The binder covers a patch of helices and loops on a CobQ/CobB/MinD/ParA nucleotide binding domain protein from Actinomycetes, where leucine and tyrosine side chains lie among acidic residues and lysines.

Target sequence: MDFEERPKVLVPHTEREHSIHRNLRPHVPKSEDDTPIARDLRKAMELRRKVSDLDVPQLTQNHVVAVANQKGGVGKTTTVANVAVALAQRGVKVLVVDSDPQGNASTALGIEHTVGTPSLYEVMAGKKVLQDVAQPCPDEPSLLVVPATVDLAGIEMELADDEERAYYLQLVLDTYLEDHQGTLVLIDCPPSLGLLTLNAFCAARWVLIPVQAEYYALEGISLLTDTVEKIKAGLNPKLDVLAFLVTMFDRRTNLSSQVESDVRSHYPDQTLETTIPRQVTISEAPSWQKTVVSYDKNSQGSLSYQMAGVELLRKLQEKES

Starting binder, a 63-residue minibinder with two helices at the interface: PLSENDPLYKAIFKEIVDSFKEVIKALVEANDKAGEEDKKIIFELYKAAVKAYMKAKNELDAM

Computed backbone of the complex, before any changes:
């Protein structure tokens, strides 16, 4: 049960003393607006109001954000896709780069990525320019997507002996962004720390780390932040962690609450206030080639990603000075 | 003679960086129009151009 309403509405102790006597009587239901269904509707309406009242910052600089976690299934691709759609719907120039050969972000955003589709592979290999490969997302045409195909897995072998193998994505993004100022780039990294993730980290200014609320979350975070620090020291001095986003949060379990608390206590200035709930509609939307933001825009999951997106945007705007 | 701190020296290196970007763009266009045998040669030239671009860019960024 969510504690969100407790700080504002307190039940006086005298009402609790009356409940002692009720142990000997049938349960008397509360008012008609205090049922489980009514509470869920009230929470949904409150969240909708918060989202509708969001003031969306304007970006004047380009921002390249790598979305990464080496652990699979933490909501990385879902975060990229839903944040991208949510911000594009609010007038932000957004480019998604799908850098995972599995193409999960391409799928979630409704972009074809079969063999033969021009993709990030052709851009990195110097066969096509980025703007000729980028496609509009069907559900939000202002959102542009560079898709991934299975061919992308071959780039590691093609560049294996190249001294500059870590910098190809940086080159192609820098070239594109010269003519597309004020763009937020979200790179969906594969769940590995290989050459594609290295390219993403060398192209990015910021890393966003989705963190599933589970037992080993902090250990996984520590490994990833150590990797970011190594790349910062050797290959990209500008790289830093922007934020952590707690995902798949289940307030009904003590484990989720403890993991959230542990992440916030270790990274108080970097953990987004918004968490993403565990919801089946979030995990099902990609099978329909949609985001939950497009598929069920007023759901708790959709509204949470919209809140997280604007919160992320505010952190980026603060970095623009 | 120019020193590394001279604004004209920085402007010259910016032009060198821009020139390599134009070479890379031309190689991408050439690859798009080429037959498969020529694509292999163009890819090797593309990698060499990326190397030259990164060298010039790193020198410019150090100024």
């Amino acid at each position: 049960m969510d504690f969100e309403e407790r700080p504002k509405v307190l039940v006086p102790h005298t009402e609790r003393e009356h409940s002692i006597h009720r142990n000997l009587r049938p349960h008397v239901p509360k008012s008609e607006d205090d049922t489980p269904i009514a509470r869920d509707l009230r929470k949904a309406m409150e969240l909708r109001r918060k989202v509708s009242d969001l003031d969306v910052p304007q970006l004047t600089q380009n921002h390249v954000v790598a979305v990464a976690n080496q652990k699979g299934g933490v909501g990385k691709t879902t975060t990229v896709a839903n944040v991208a759609v949510a911000l594009a719907q609010r007038g932000v120039k957004v480019l998604v780069v799908d850098s995972d050969p599995q193409g999960n972000a391409s799928t979630a955003l409704g972009i074809e990525h079969t063999v033969g589709t021009p993709s990030l592979y052709e851009v990195m290999a110097g066969k096509k320019v980025l703007q000729d490969v980028a496609q509009p997302c069907p559900d939000e045409p202002s959102l542009l997507v560079v898709p991934a195909t299975v061919d992308l897995a071959g780039i590691e072998m093609e560049l294996a002996d190249d001294e500059e193998r870590a910098y190809y994505l940086q080159l192609v993004l820098d070239t594109y962004l010269e003519d597309h100022q004020g763009t937020l780039v979200l790179i969906d990294c594969p769940p590995s720390l290989g050459l594609l993730t290295l390219n993403a980290f060398c192209a990015a200014r910021w890393v966003l780390i989705p963190v599933q609320a589970e037992y080993y979350a902090l250990e996984g975070i520590s490994l990833l932040t150590d990797t970011v620090e190594k790349i910062k020291a050797g290959l990209n001095p500008k790289l830093d962690v922007l934020a952590f986003l707690v995902t798949m949060f289940d307030r009904r379990t003590n484990l989720s609450s403890q993991v959230e608390s542990d992440v916030r206590s270790h990274y108080p200035d970097q953990t987004l206030e918004t968490t993403i709930p565990r919801q089946v509609t979030i995990s099902e939307a990609p099978s329909w080639q949609k985001t939950v933001v497009s598929y069920d825009k007023n759901s708790q999951g959709s509204l949470s990603y919209q809140m997280a997106g604007v919160e992320l945007l505010r952190k980026l705007q603060e970095k623009e000075s | 003679p120019l020193s590394e701190n001279d604004p004209l020296y920085k402007a010259i290196f910016k032009e060198i960086v821009d020139s390599f970007k134009e070479v890379i763009k031309a190689l991408v266009e050439a690859n798009d129009k080429a037959g498969e045998e020529d694509k292999k040669i163009i890819f090797e030239l593309y990698k060499a151009a990326v190397k030259a671009y990164m060298k010039a860019k790193n020198e410019l960024d150090a100024m």

All structures and outcomes here are computed predictions, with nothing measured. Each step makes replacements in the incumbent, the best binder so far. Target residues are marked as such, and all others belong to the binder.

In step 1, changing methionine 54 to asparagine and aspartate 61 to asparagine is predicted to render the binder far less potent. Met54, on the second helix, rests against target Glu164 and Tyr167, while Asp61 has no steady partner. The variant cannot be placed confidently, so a loss of nonpolar packing is only a plausible cause. The starting design stays.

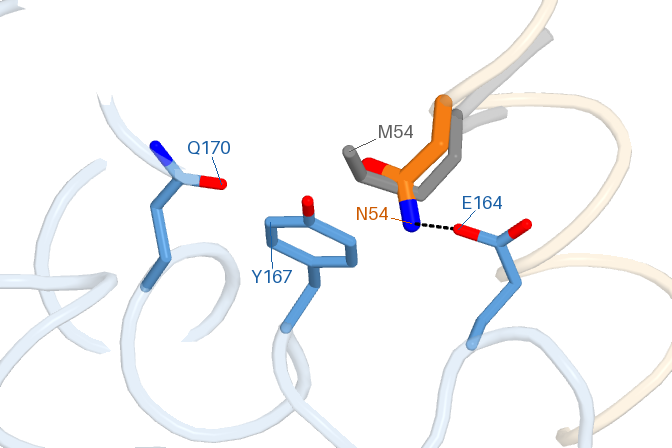
Methionine 54 (gray, old) to asparagine (orange, new), with target Glu164, Tyr167 and Gln170 in blue. The close-ups each come from a single predicted structure, whose polar contacts are dashed; the text goes by what most predictions agree on, which may be fewer bonds.

Step 2 takes asparagine 31 to histidine and valine 50 to leucine, and against the target this form is expected to perform far worse than the incumbent. Asn31, on the first helix, touches target Lys127, and Val50, on the second, sits on target Tyr168 and Leu171. Leucine may be too bulky there, but no reliable complex emerges to show it.

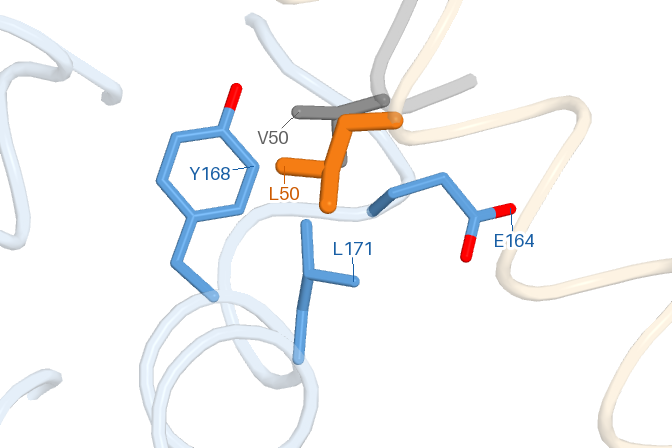
Valine 50 to leucine, with target Glu164, Tyr168 and Leu171.

Given valine 28 to aspartate and methionine 54 to phenylalanine in step 3, the model would expect greatly diminished binding. Val28, on the first helix, lies against target loop residues Gly126, Lys128 and Val129. Burying a charge there could be costly, as could a rigid ring in place of flexible Met54, although the variant's position is too uncertain to tell.

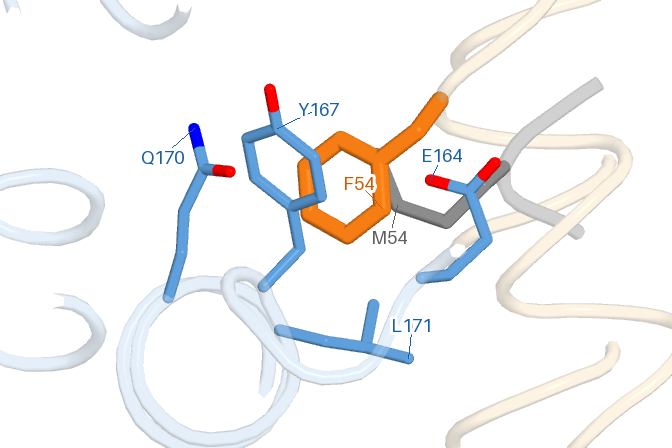
Methionine 54 to phenylalanine, with target Glu164, Tyr167, Gln170 and Leu171.

For the step 4 variant, serine 19 to alanine with tyrosine 46 to phenylalanine, the interface is predicted to bind far better. On the second helix, Phe46 keeps the packing against target Ala125, Gly126 and Tyr168 but gives up tyrosine's hydrogen bond to the backbone of target Met124. Neither residue at position 19 has a steady contact, though alanine generally favors a helix. The contacts do not explain the gain or divide the credit. This variant becomes the incumbent.

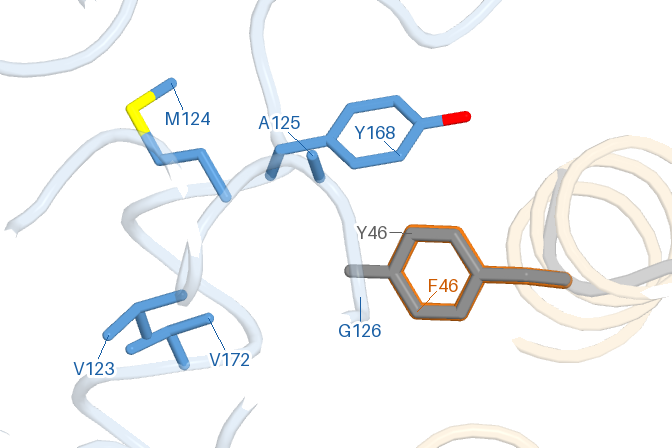
Tyrosine 46 to phenylalanine, with target Met124, Ala125, Gly126 and Tyr168.

In step 5, changing phenylalanine 46 to tryptophan and methionine 54 to isoleucine renders the binder much less potent in the model. Trp46 keeps the same neighbors, while Ile54 holds target Tyr167 but loses target Glu164. Contacts with target Lys127 and Leu159 also disappear, as does the salt bridge from Lys51 to target Glu163, suggesting that the new shapes shift the binder.

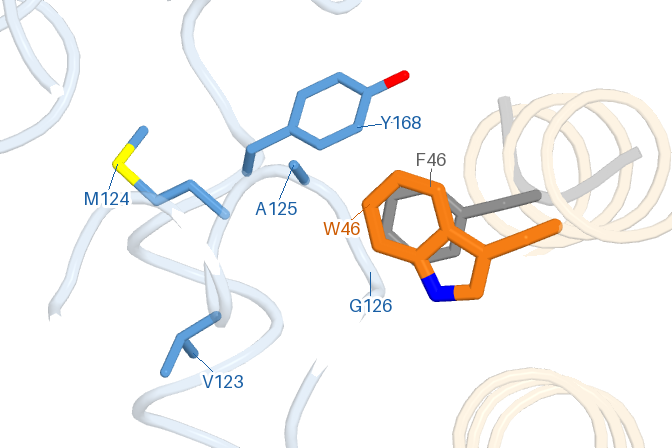
Phenylalanine 46 to tryptophan, with target Ala125, Gly126 and Tyr168.

Step 6 takes methionine 54 to asparagine and glutamate 59 to alanine, a form computed to perform worse than the incumbent. Asn54 still meets target Glu164 and Tyr167 and adds a hydrogen bond to the former, while position 59 has no steady contact either way. Elsewhere, Lys47 leaves target Leu159, and Asp18 nears the like charge of target Glu178. These costs may outweigh the new bond.

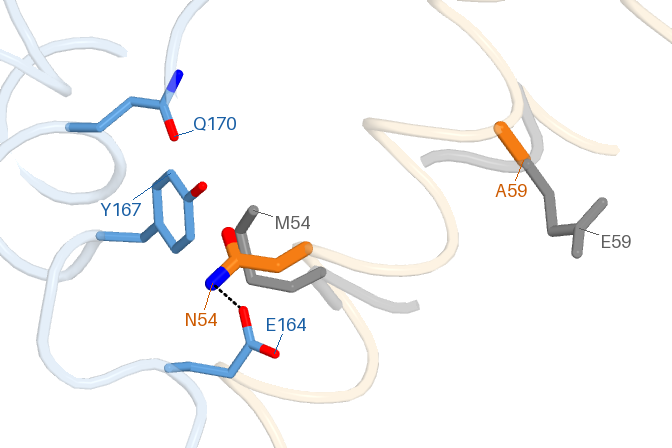
Methionine 54 to asparagine and glutamate 59 to alanine, with target Glu164, Tyr167 and Gln170.

Given isoleucine 24 to glutamine and glutamate 59 to alanine in step 7, the model would expect greatly improved binding. Position 24, on the first helix, trades target Leu171 for target Val129, and Ala59 has no steady partner. Glu4 gains packing and a salt bridge with target Lys238, and Phe13 reaches target Asp174. Lys21 loses its bridge to target Glu178, Val28 leaves target Gly126, and Asn31 leaves target Lys127. The first helix appears to settle differently, and both replacements enter the new incumbent.

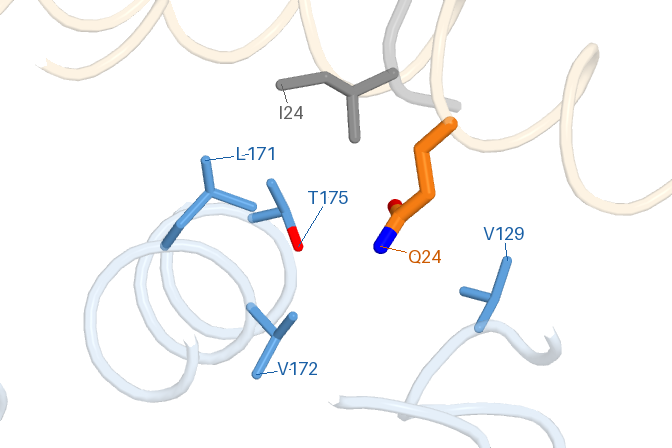
Isoleucine 24 to glutamine, with target Val129, Leu171, Val172 and Thr175.

For the step 8 variant, lysine 14 to arginine with alanine 62 to serine, the modelled interface binds far worse. Lys14, on the first helix, leans on target Glu178, whereas Arg14 finds no lasting contact, and position 62 has none before or after. Glu4 also parts from target Lys238 and Phe13 from target Asp174, so keeping the positive charge seems insufficient to hold this region.

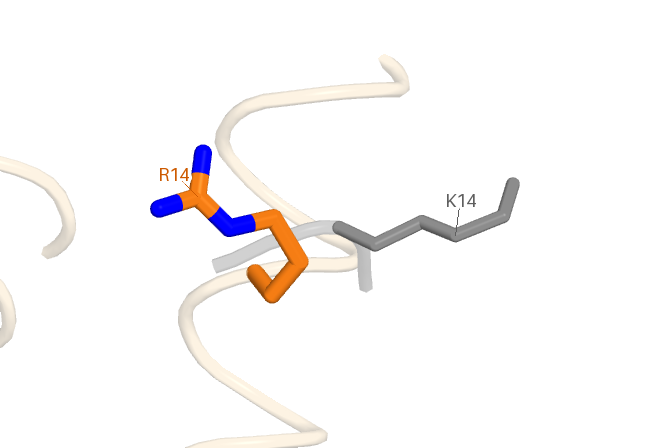
Lysine 14 to arginine, with the old binder overlaid on the new pose and no target residue near enough to draw.

In step 9, changing phenylalanine 46 to methionine and lysine 51 to methionine is predicted to render the binder far less potent. This removes both the ring beside target Tyr168 and the second-helix charge that pairs with target Glu163. Either loss could matter, and the model offers no dependable arrangement to inspect.

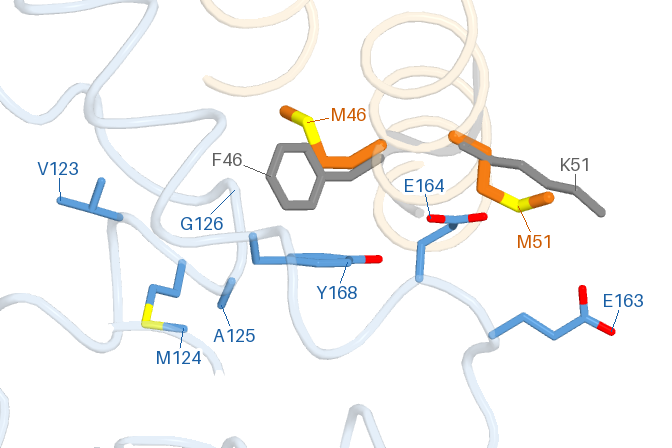
Phenylalanine 46 and lysine 51 each to methionine, with target Ala125, Gly126, Glu163, Glu164 and Tyr168.

Step 10 takes glutamate 4 to aspartate and phenylalanine 13 to lysine, and this form is expected to perform on a par with the incumbent, which stays. Glu4, in a loop, bridges to target Arg205 and Lys238, while the shorter Asp4 keeps only the lysine bridge. Position 13 exchanges packing on target Asp174 for a salt bridge to it, which may compensate.

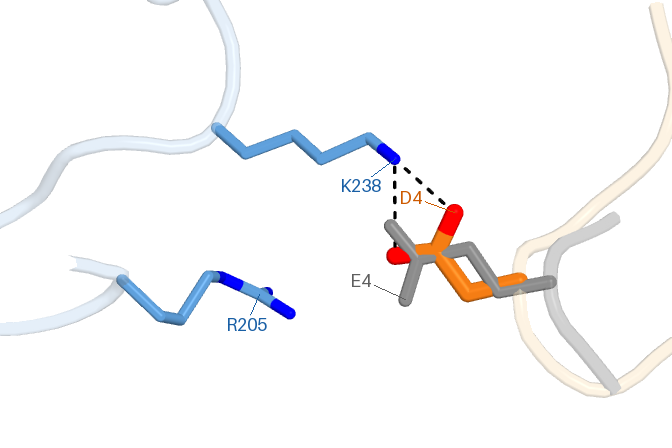
Glutamate 4 to aspartate, with target Arg205 and Lys238.

Given phenylalanine 20 to leucine and lysine 47 to valine in step 11, the model would expect sharply diminished binding. Phe20, on the first helix, covers target Leu171 and Thr175, and Lys47, on the second, stretches along target Leu159, Asp162 and Tyr168. Smaller side chains may fall short of these surfaces, though the variant has no trustworthy placement to confirm this.

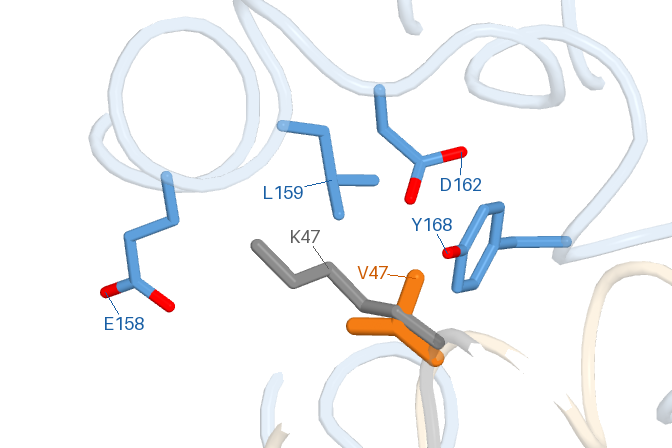
Lysine 47 to valine, overlaid on the earlier design's pose, with target Glu158, Leu159, Asp162 and Tyr168.

For the step 12 variant, valine 17 to asparagine with phenylalanine 46 to threonine, the interface is predicted to bind about as well as before. Asn17, on the first helix, keeps valine's packing on target Asp174, Thr175 and Glu178 and adds a hydrogen bond to the last. Thr46 only grazes the surface the ring covered. New polar contacts, including a hydrogen bond from Gln24 to target Thr175, may offset the lost packing. The incumbent is retained.

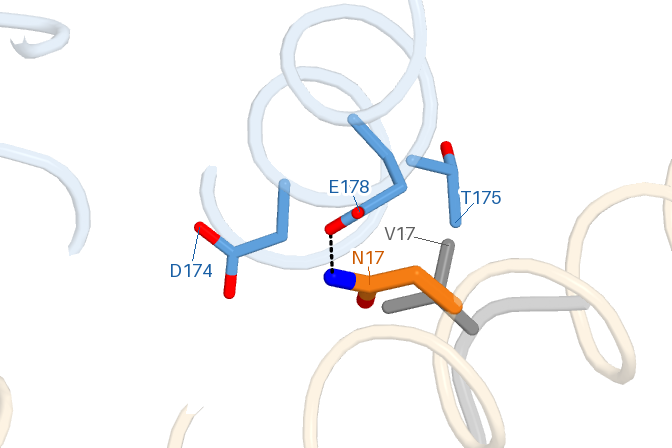
Valine 17 to asparagine, with target Asp174, Thr175 and Glu178.

In step 13, changing lysine 14 to arginine and aspartate 61 to asparagine renders the binder less potent by prediction. Position 14 again loses target Glu178, and position 61 loses a faint touch on target Lys238. Asp32 and Lys57 gain salt bridges to target Lys128 and Asp174, respectively, but Glu4 and Phe13 lose the same contacts as in step 8. The repetition implicates Arg14 without isolating it.

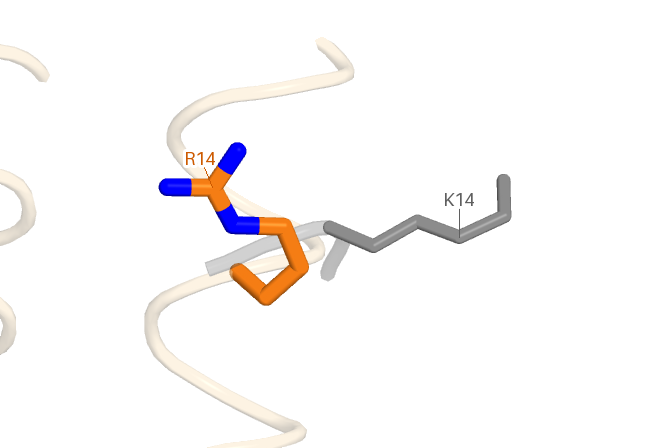
Lysine 14 to arginine, with the old binder superposed on the new pose and no target residue within drawing range.

Step 14 takes glutamate 4 to valine and phenylalanine 46 to glutamine, a form computed to perform far worse than the incumbent. Uncharged Val4 cannot pair with target Arg205 or Lys238, and of the ring's partners Gln46 retains only target Gly126. Phe13, Lys14 and Val17 also lose contacts, so the interface seems weakened in separate regions at once.

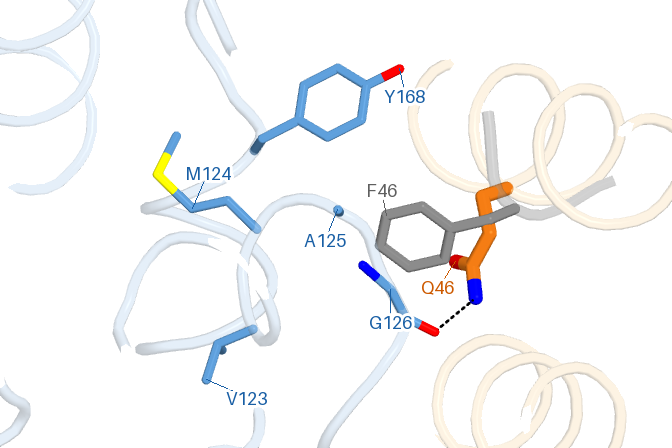
Phenylalanine 46 to glutamine, with target Ala125, Gly126 and Tyr168.

Given lysine 14 to asparagine and phenylalanine 46 to asparagine in step 15, the model would expect essentially unaltered binding. Asn14 stays against target Glu178. Asn46 loses target Gly126 and Tyr168 but still packs against target Ala125, and it forms hydrogen bonds to the backbone of target Met124 and Ala125. Those bonds may help stand in for the ring. The incumbent remains.

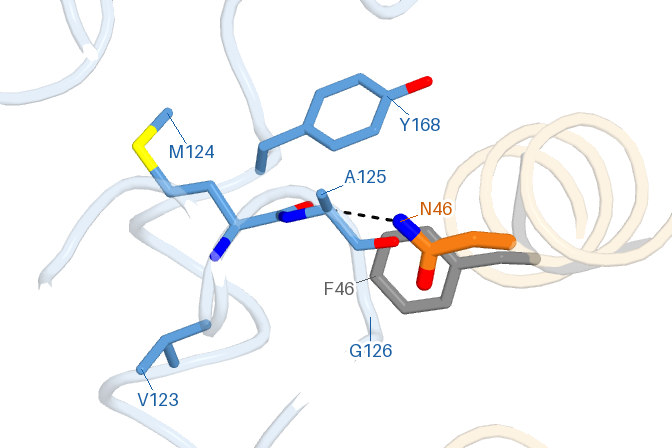
Phenylalanine 46 to asparagine, with target Met124, Ala125, Gly126 and Tyr168.

For the step 16 variant, tyrosine 9 to phenylalanine with lysine 21 to alanine, the modelled interface binds worse. On the first helix, position 9 loses its slight contact with target Lys238, and Ala21 still touches target Thr175 but lacks lysine's salt bridge to target Asp179. Glu4 and Phe13 again release target Lys238 and Asp174, which probably adds to the cost.

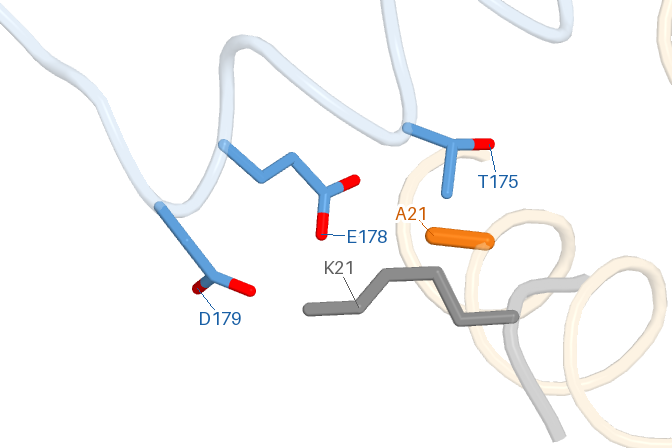
Lysine 21 to alanine, with target Thr175, Glu178 and Asp179.

The best design overall comes from step 7 and carries serine 19 to alanine, isoleucine 24 to glutamine, tyrosine 46 to phenylalanine and glutamate 59 to alanine. Its interface is confidently modelled, and it is predicted to bind far better than the start.

Final sequence: PLSENDPLYKAIFKEIVDAFKEVQKALVEANDKAGEEDKKIIFELFKAAVKAYMKAKNALDAM

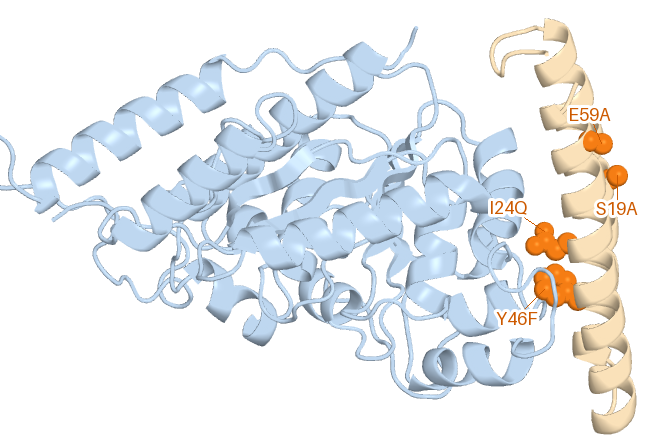
The whole final complex, with the target in pale blue, the binder in pale orange and side chains that differ from the start as orange spheres.

The predictions favor a nonpolar center, with Phe20, Val50 and Tyr53 on target Leu171, Phe43 and Phe46 on target Ala125, and Met54 on target Tyr167. Position 46 has phenylalanine in the best design, although threonine and asparagine are tolerated alongside their accompanying replacements. Around this center, the model favors Gln24 by target Val129, Val28 by target Lys128, Phe13 or a lysine by target Asp174, and the long Lys47 by target Leu159. It also favors complementary charges: an acid at position 4 for target Lys238, Lys21 for target Asp179, and Lys51 for target Glu163.

Because replacements come in pairs, the cautions are inferences. The predictions argue against replacing Met54, placing arginine at position 14, charging position 28, enlarging Val50, shortening Phe20 and Lys47 together, or loosening the binder's hold on target Lys238 and Asp174.